Client: The target is Modifier of suppressor tRNAs: MKFIDFDISKAKELFVRNEVYDIMLHNGTVQEDVVLFSFDGENLETIYKFSNLDGDFWETSAVKMYRIKKEH

The starting nanobody, numbered sequentially along its chain, is: EVQLVESGGGLVQPGGSLRLSCAASGFTVSDAFMSWVRQAPGKGLEWIGTISPKGKINYNPSLKSLVTISRDNSKNTLYLQMNSLRAEDTATYYCAAIVFYRGGGYITAERYWGQGTTVTVSS

Predicted structure:
Amino acid sequence: MKFIDFDISKAKELFVRNEVYDIMLHNGTVQEDVVLFSFDGENLETIYKFSNLDGDFWETSAVKMYRIKKEH
Amino acid sequence: EVQLVESGGGLVQPGGSLRLSCAASGFTVSDAFMSWVRQAPGKGLEWIGTISPKGKINYNPSLKSLVTISRDNSKNTLYLQMNSLRAEDTATYYCAAIVFYRGGGYITAERYWGQGTTVTVSS
Repeated sequence: MKFIDFDISKAKELFVRNEVYDIMLHNGTVQEDVVLFSFDGENLETIYKFSNLDGDFWETSAVKMYRIKKEH
Repeated sequence: EVQLVESGGGLVQPGGSLRLSCAASGFTVSDAFMSWVRQAPGKGLEWIGTISPKGKINYNPSLKSLVTISRDNSKNTLYLQMNSLRAEDTATYYCAAIVFYRGGGYITAERYWGQGTTVTVSS
């Protein structure tokens, strides 16, 4: 499945979809099987980060592109 | 049915220690992201830390020296150890989970919260 552009304005939409993603970072690295985390309420701002099953985290600012992960 | 039940809150003196528990049912804690989050009176939510399915733990850097997250897979329970407690650590402490499900050709994630347990740090 083809990667499409990511920007910060998509973070809420991707969080609400409740899906598993693959992300491409600005350095060209692909991280597979990531989920979006949301941390509400700090200064009334929602903060989003991606995490993989290994527990590595990426700020949304590090993400260039994404795609929806399909089974298999 | 998924449930998260926090316990172990109460009154503790400054400099003291406390361990909170989060008993999970309806899923296996080692298959999920498990987090601790707190809310001080009149404040927003503050993320404490998260343990990944594979066991890596990430902490809020401002709290890392005060807290230790662990889980006991045989009891399906998440723990938060807090040390050197201060008045500013007074808050309601919540357990949260991200649980994965399969279906429709996709893997999806569902998010759950406990009701919280209150910690008061006061002399």

Consultant: Every structure and outcome here is a prediction, with no experiment behind it.

Client: Does Ile98Phe in the binder impair binding?

Consultant: Yes, predicted binding is impaired. Ile98 in CDR3 rests against target Phe37, and the variant has no reliable docked position. The larger ring may not fit there.

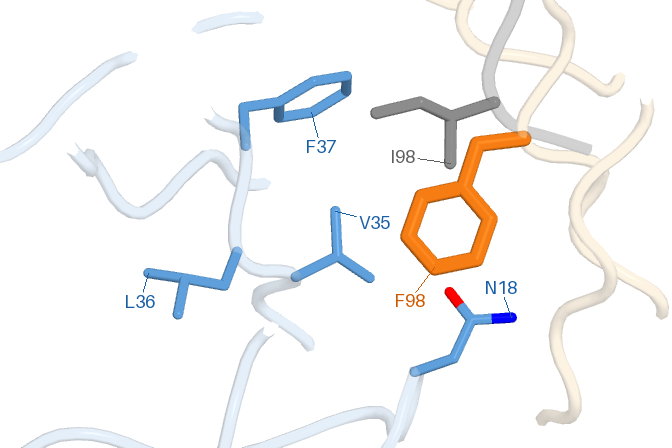
Ile98Phe, with the old side chain gray, the new one orange, and target Asn18, Val35, Leu36 and Phe37 blue. In every panel, a dashed line is a polar contact in that particular model; the text follows the consensus of the predictions, so the two can differ.

Client: What happens to affinity with Phe33Val?

Consultant: Predicted affinity falls. Phe33 in CDR1 touches target Val35, Phe37, Ser51, Asn52 and Leu53. Valine is probably too small to cover that patch, and no convincing complex emerges.

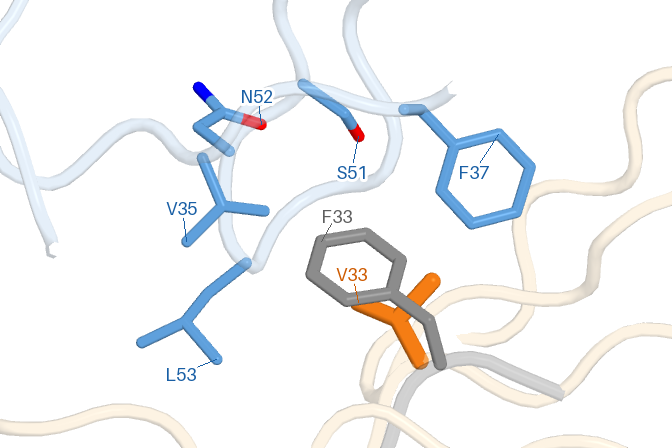
Phe33Val with target Val35, Phe37 and Leu53.

Client: Does Gly105Leu favour binding or disfavour it?

Consultant: It disfavours it in the model. Gly105 in CDR3 makes a backbone-to-backbone hydrogen bond with target Glu71. That may require glycine's flexibility, though the variant's placement is too uncertain to tell.

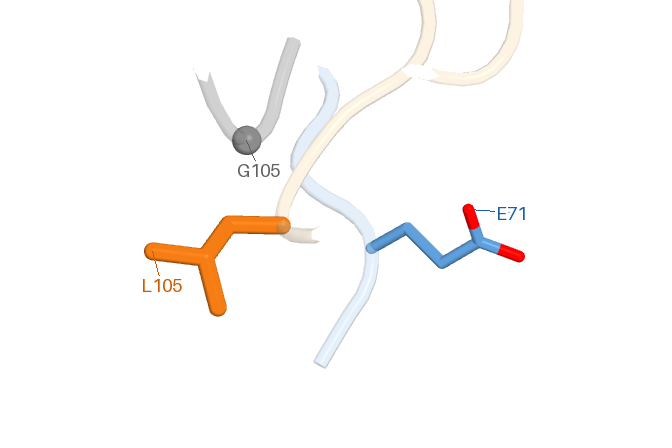
Gly105Leu with target Glu71.

Client: Is Arg111Tyr an upgrade over the incumbent?

Consultant: No, it's a predicted downgrade, so the starting design stays. Arg111 in CDR3 lies against target Phe15 and hydrogen-bonds to Asn18 and the Leu36 backbone. Tyrosine lacks arginine's multiple donors, which may explain why the variant cannot be placed confidently.

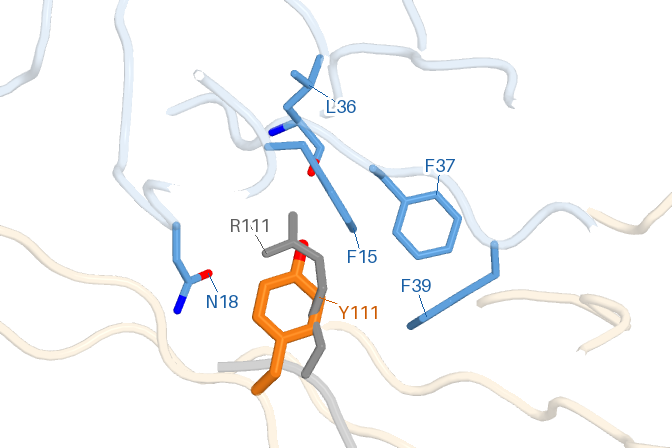
Arg111Tyr with target Phe15, Asn18 and Leu36.

Client: Does Ile107Pro impair binding?

Consultant: No, it greatly improves predicted binding and becomes the incumbent. Ile107 in CDR3 touches target Val20 and Glu71, whereas proline touches Val20 and Lys69. Target Asp33 also gains a contact with binder Phe100 and a salt bridge with binder Arg102. Proline restricts the backbone, so it plausibly holds the loop in a shape that suits the target.

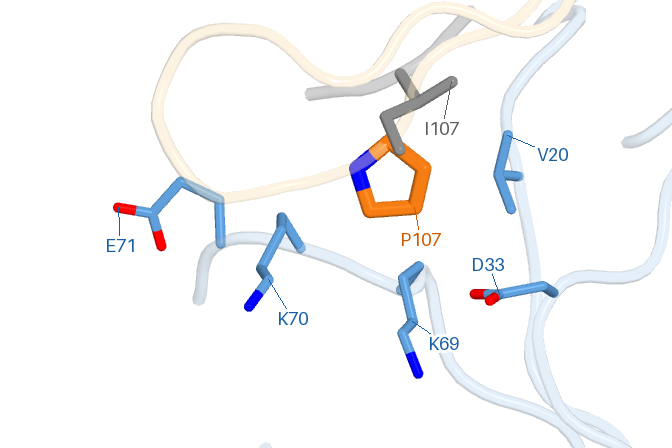
Ile107Pro with target Val20, Asp33, Lys69 and Glu71.

Client: What happens to affinity when Ala109Thr is added?

Consultant: Predicted affinity holds about steady, so alanine stays. In the incumbent, this CDR3 alanine only grazes target Asn18, Val20 and Val35. Threonine hydrogen-bonds to Asn18, while binder Trp47 reaches target Phe57 and binder Arg111 bonds to the target's Phe15 backbone. The cost of stripping water from polar groups may cancel these gains.

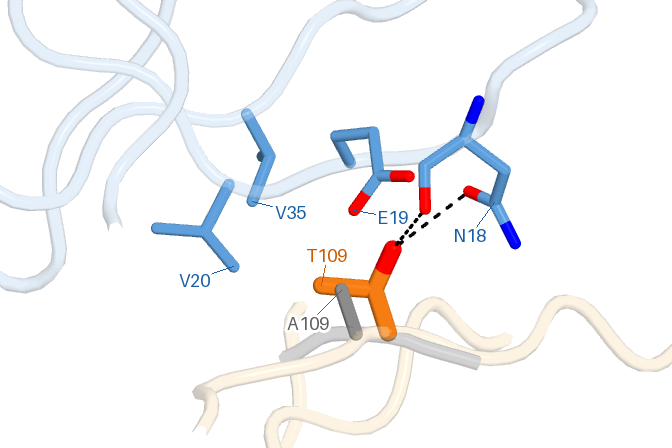
Ala109Thr with target Asn18, Val20 and Val35.

Client: Does Ser52Thr favour binding or disfavour it?

Consultant: It strongly disfavours predicted binding. Ser52 in CDR2 hydrogen-bonds to the backbone of target Leu53 and Asp54; threonine merely touches Gly55. Binder Lys54 also loses its hold on target Leu53, suggesting that the extra methyl displaces a closely fitted loop.

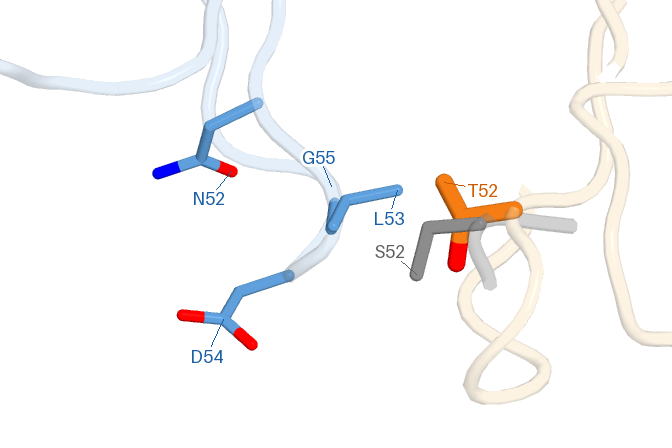
Ser52Thr with target Leu53, Asp54 and Gly55.

Client: Is Arg102Glu an upgrade?

Consultant: No, it's a computed downgrade. Arg102 in CDR3 forms a salt bridge with target Asp33, while glutamate finds no lasting partner. The like charges presumably repel.

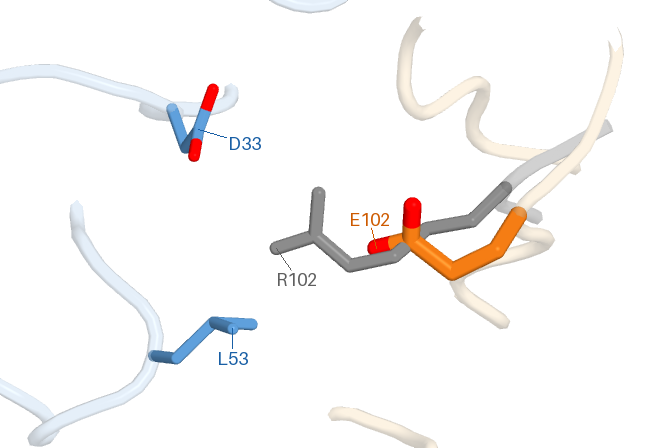
Arg102Glu with target Asp33 and Leu53.

Client: Does Asn58Ser impair binding?

Consultant: Yes, modelled binding is impaired. Both side chains at this CDR2 position touch target Phe57, but only asparagine hydrogen-bonds to the Gly55 backbone. Serine is probably too short to reach.

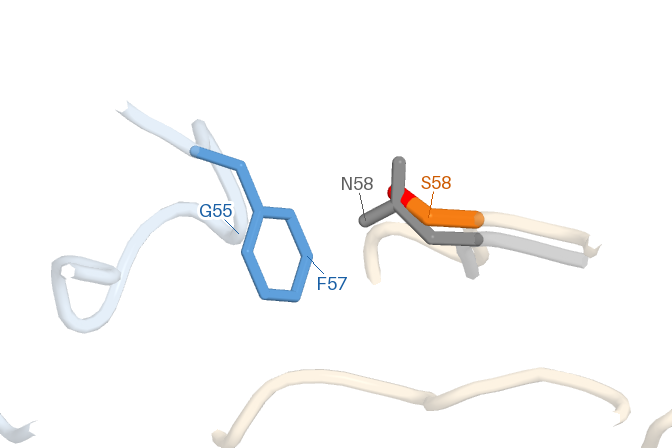
Asn58Ser with target Gly55 and Phe57.

Client: What happens to affinity with Ala109Val?

Consultant: Predicted affinity rises, and valine joins Pro107 in the incumbent. Where alanine makes glancing contact, valine nestles against target Asn18 and Val35 and bonds backbone to backbone with Asn18. Some contacts go, including binder Ser52's bond to target Asp54. Since the similarly shaped threonine brings no gain, nonpolar packing seems to make the difference.

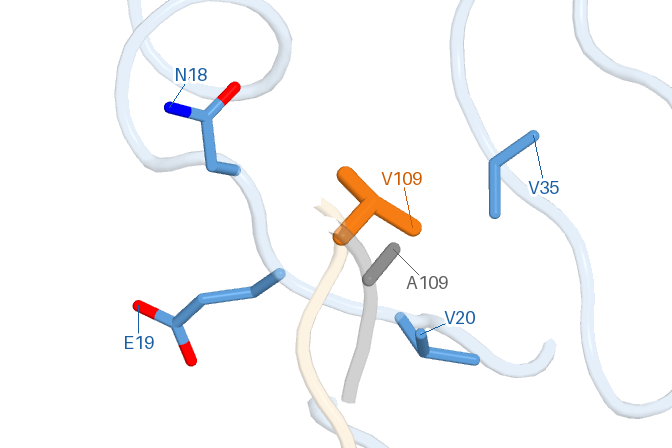
Ala109Val with target Asn18, Val20 and Val35.

Client: Does Tyr106Phe favour binding or disfavour it?

Consultant: Neither, it seems from the prediction, so tyrosine stays. Tyr106 in CDR3 touches target Met1, Ile68 and Lys70, and phenylalanine keeps only Lys70. The hydroxyl and the extra contacts appear dispensable.

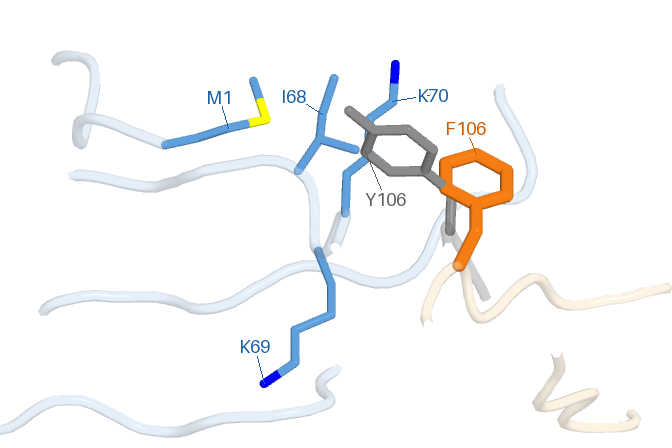
Tyr106Phe with target Met1, Ile68 and Lys70.

Client: Is Tyr106Glu an upgrade?

Consultant: No, it's a predicted downgrade. Glutamate trades tyrosine's contacts for target Lys69, and binder Val109 loses its backbone bond to target Asn18 and its contact with Val35. Despite the nearby lysines, a ring seems to support this loop better than a negative charge.

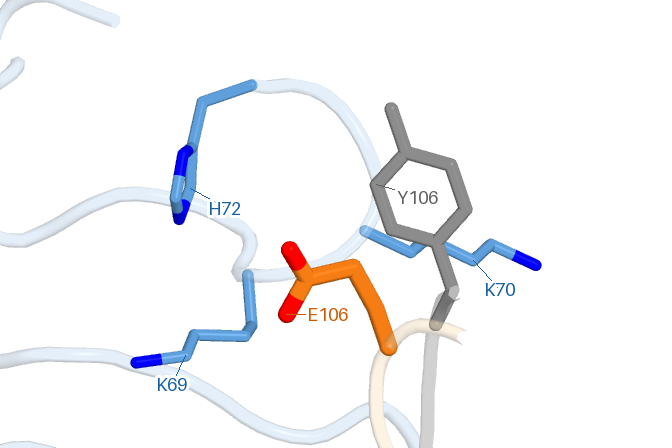
Tyr106Glu, with the old binder laid onto the new pose, beside target Lys69, Lys70 and His72.

Client: Does Phe33Ile impair binding?

Consultant: Yes, binding is expected to weaken. Of the target patch under the ring, isoleucine retains only Phe37, and binder Lys54 loses contact with target Leu53. As with valine here, being hydrophobic is apparently not enough without the ring's breadth.

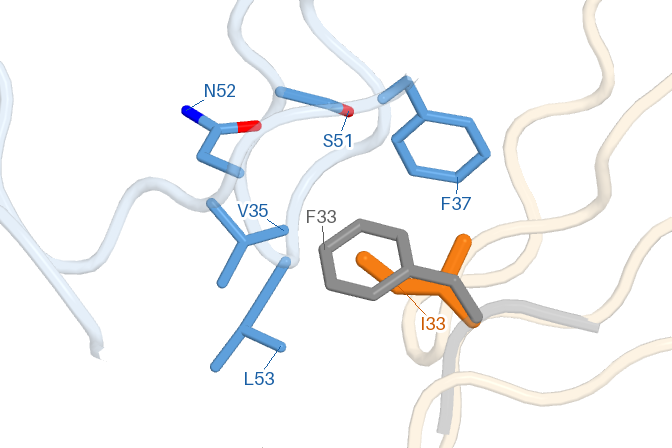
Phe33Ile with target Val35, Phe37 and Leu53.

Client: What happens to affinity with Ser52Gln?

Consultant: Predicted affinity falls sharply. The incumbent's serine bonds to the backbone of target Leu53, whereas glutamine yields no trustworthy complex. There is probably too little room for it.

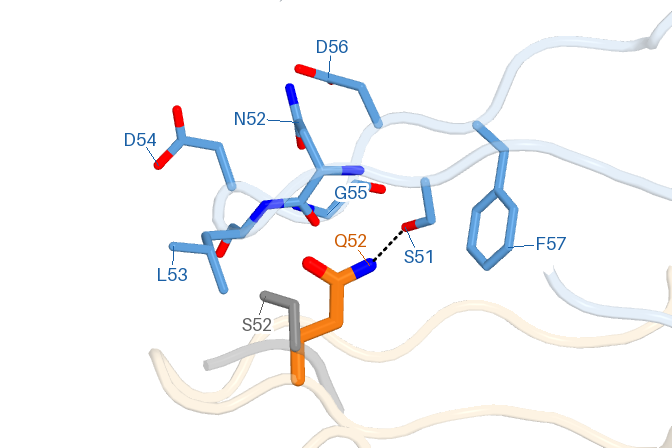
Ser52Gln with target Ser51 through Phe57.

Client: Does Asn58His favour binding or disfavour it?

Consultant: It strongly disfavours modelled binding. Like serine, histidine keeps the contact with target Phe57 but loses the bond to Gly55. Its bulk may add a penalty, though the contacts alone don't explain the larger drop.

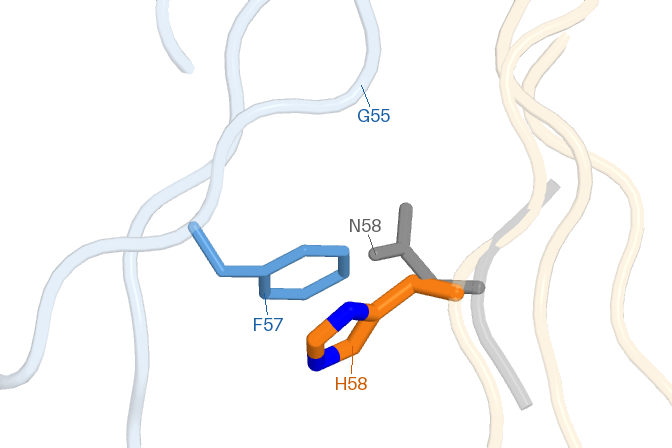
Asn58His with target Gly55 and Phe57.

Client: Is Thr108Tyr an upgrade?

Consultant: Yes, it's a predicted upgrade and is carried forward. Both residues at this CDR3 position only brush target Asn18 and Val20, although binder Arg111 gains a bond to the backbone of target Phe15. The benefit may come through loop shape; tyrosine's own contacts don't explain it.

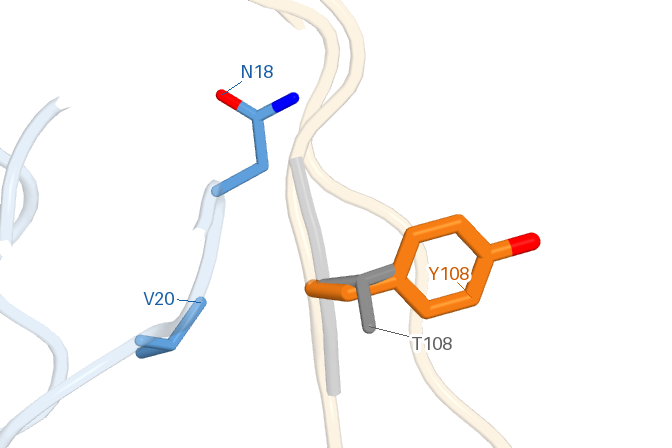
Thr108Tyr with target Asn18 and Val20.

Client: Does Arg111Gln impair binding?

Consultant: Yes, predicted binding is severely impaired. Glutamine still touches target Phe15 but loses arginine's hydrogen bonds to Asn18 and the Phe15 and Leu36 backbones. Together with the tyrosine variant here, this suggests a need for arginine's reach and its spread of donors.

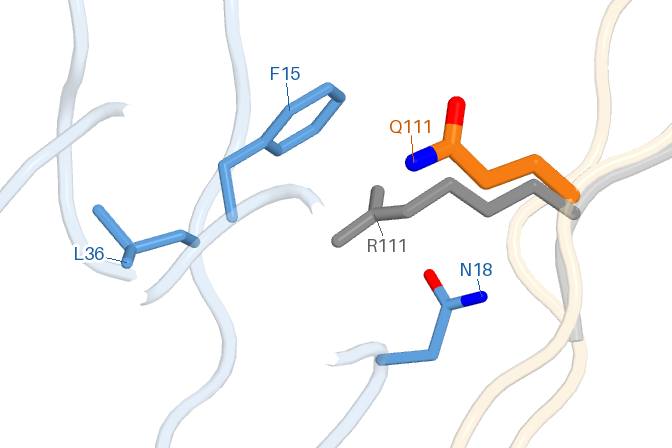
Arg111Gln with target Phe15, Asn18 and Leu36.

Client: What happens to affinity with Ser52Asn?

Consultant: Predicted affinity falls steeply, so serine stays. Asparagine exchanges the bond to target Leu53 for one to the Asp54 backbone and a contact with Gly55, while binder Lys54 and Lys56 each lose some packing. Again, a larger side chain seems to unsettle the loop.

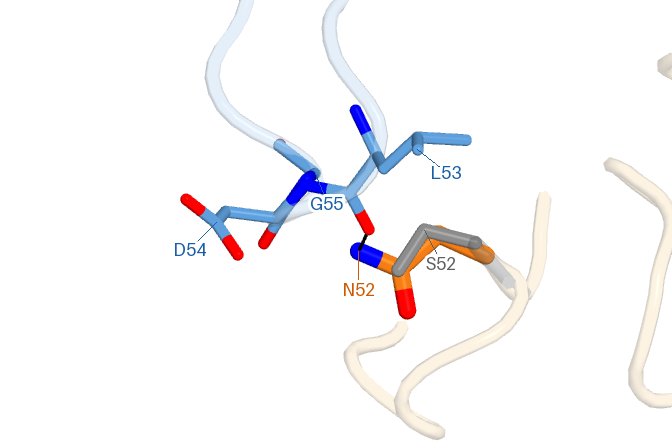
Ser52Asn with target Leu53, Asp54 and Gly55.

Client: Which design ranks best overall?

Consultant: Ile107Pro/Thr108Tyr/Ala109Val, which has a confidently modelled interface and far better predicted binding than the start. Its sequence is: EVQLVESGGGLVQPGGSLRLSCAASGFTVSDAFMSWVRQAPGKGLEWIGTISPKGKINYNPSLKSLVTISRDNSKNTLYLQMNSLRAEDTATYYCAAIVFYRGGGYPYVERYWGQGTTVTVSS

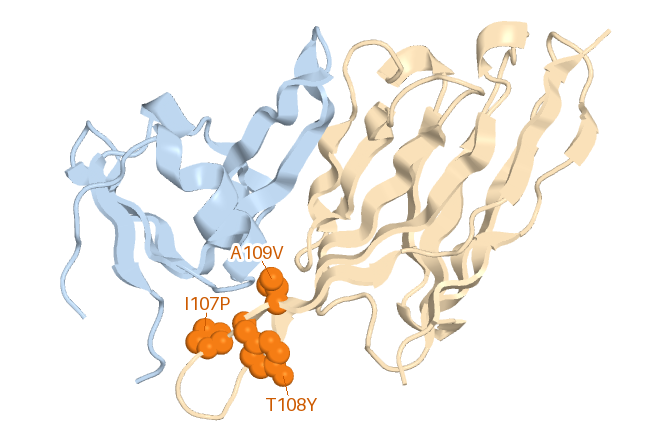
The final complex, with the target pale blue, the binder pale orange and the Ile107Pro/Thr108Tyr/Ala109Val side chains as orange spheres.

Client: What does this target want from a binder?

Consultant: The predictions favour a broad aromatic ring at binder position 33, covering target Val35, Phe37 and Leu53. They also favour precisely sized partners for the target's backbone: a small serine at 52 for Leu53, asparagine at 58 for Gly55, and arginine at 111 for Phe15 and Leu36.

Elsewhere in CDR3, they favour proline at 107 and tyrosine at 108, probably for loop shape, and nonpolar valine at 109 against target Asn18 and Val35. Isoleucine at 98, glycine at 105 and a ring at 106 are worth keeping, as is Arg102 opposite target Asp33 and Glu71.

They argue against extra bulk at binder positions 52, 58, 98 and 105, smaller side chains at 33 and 58, glutamate at 102 or 106, and replacing Arg111.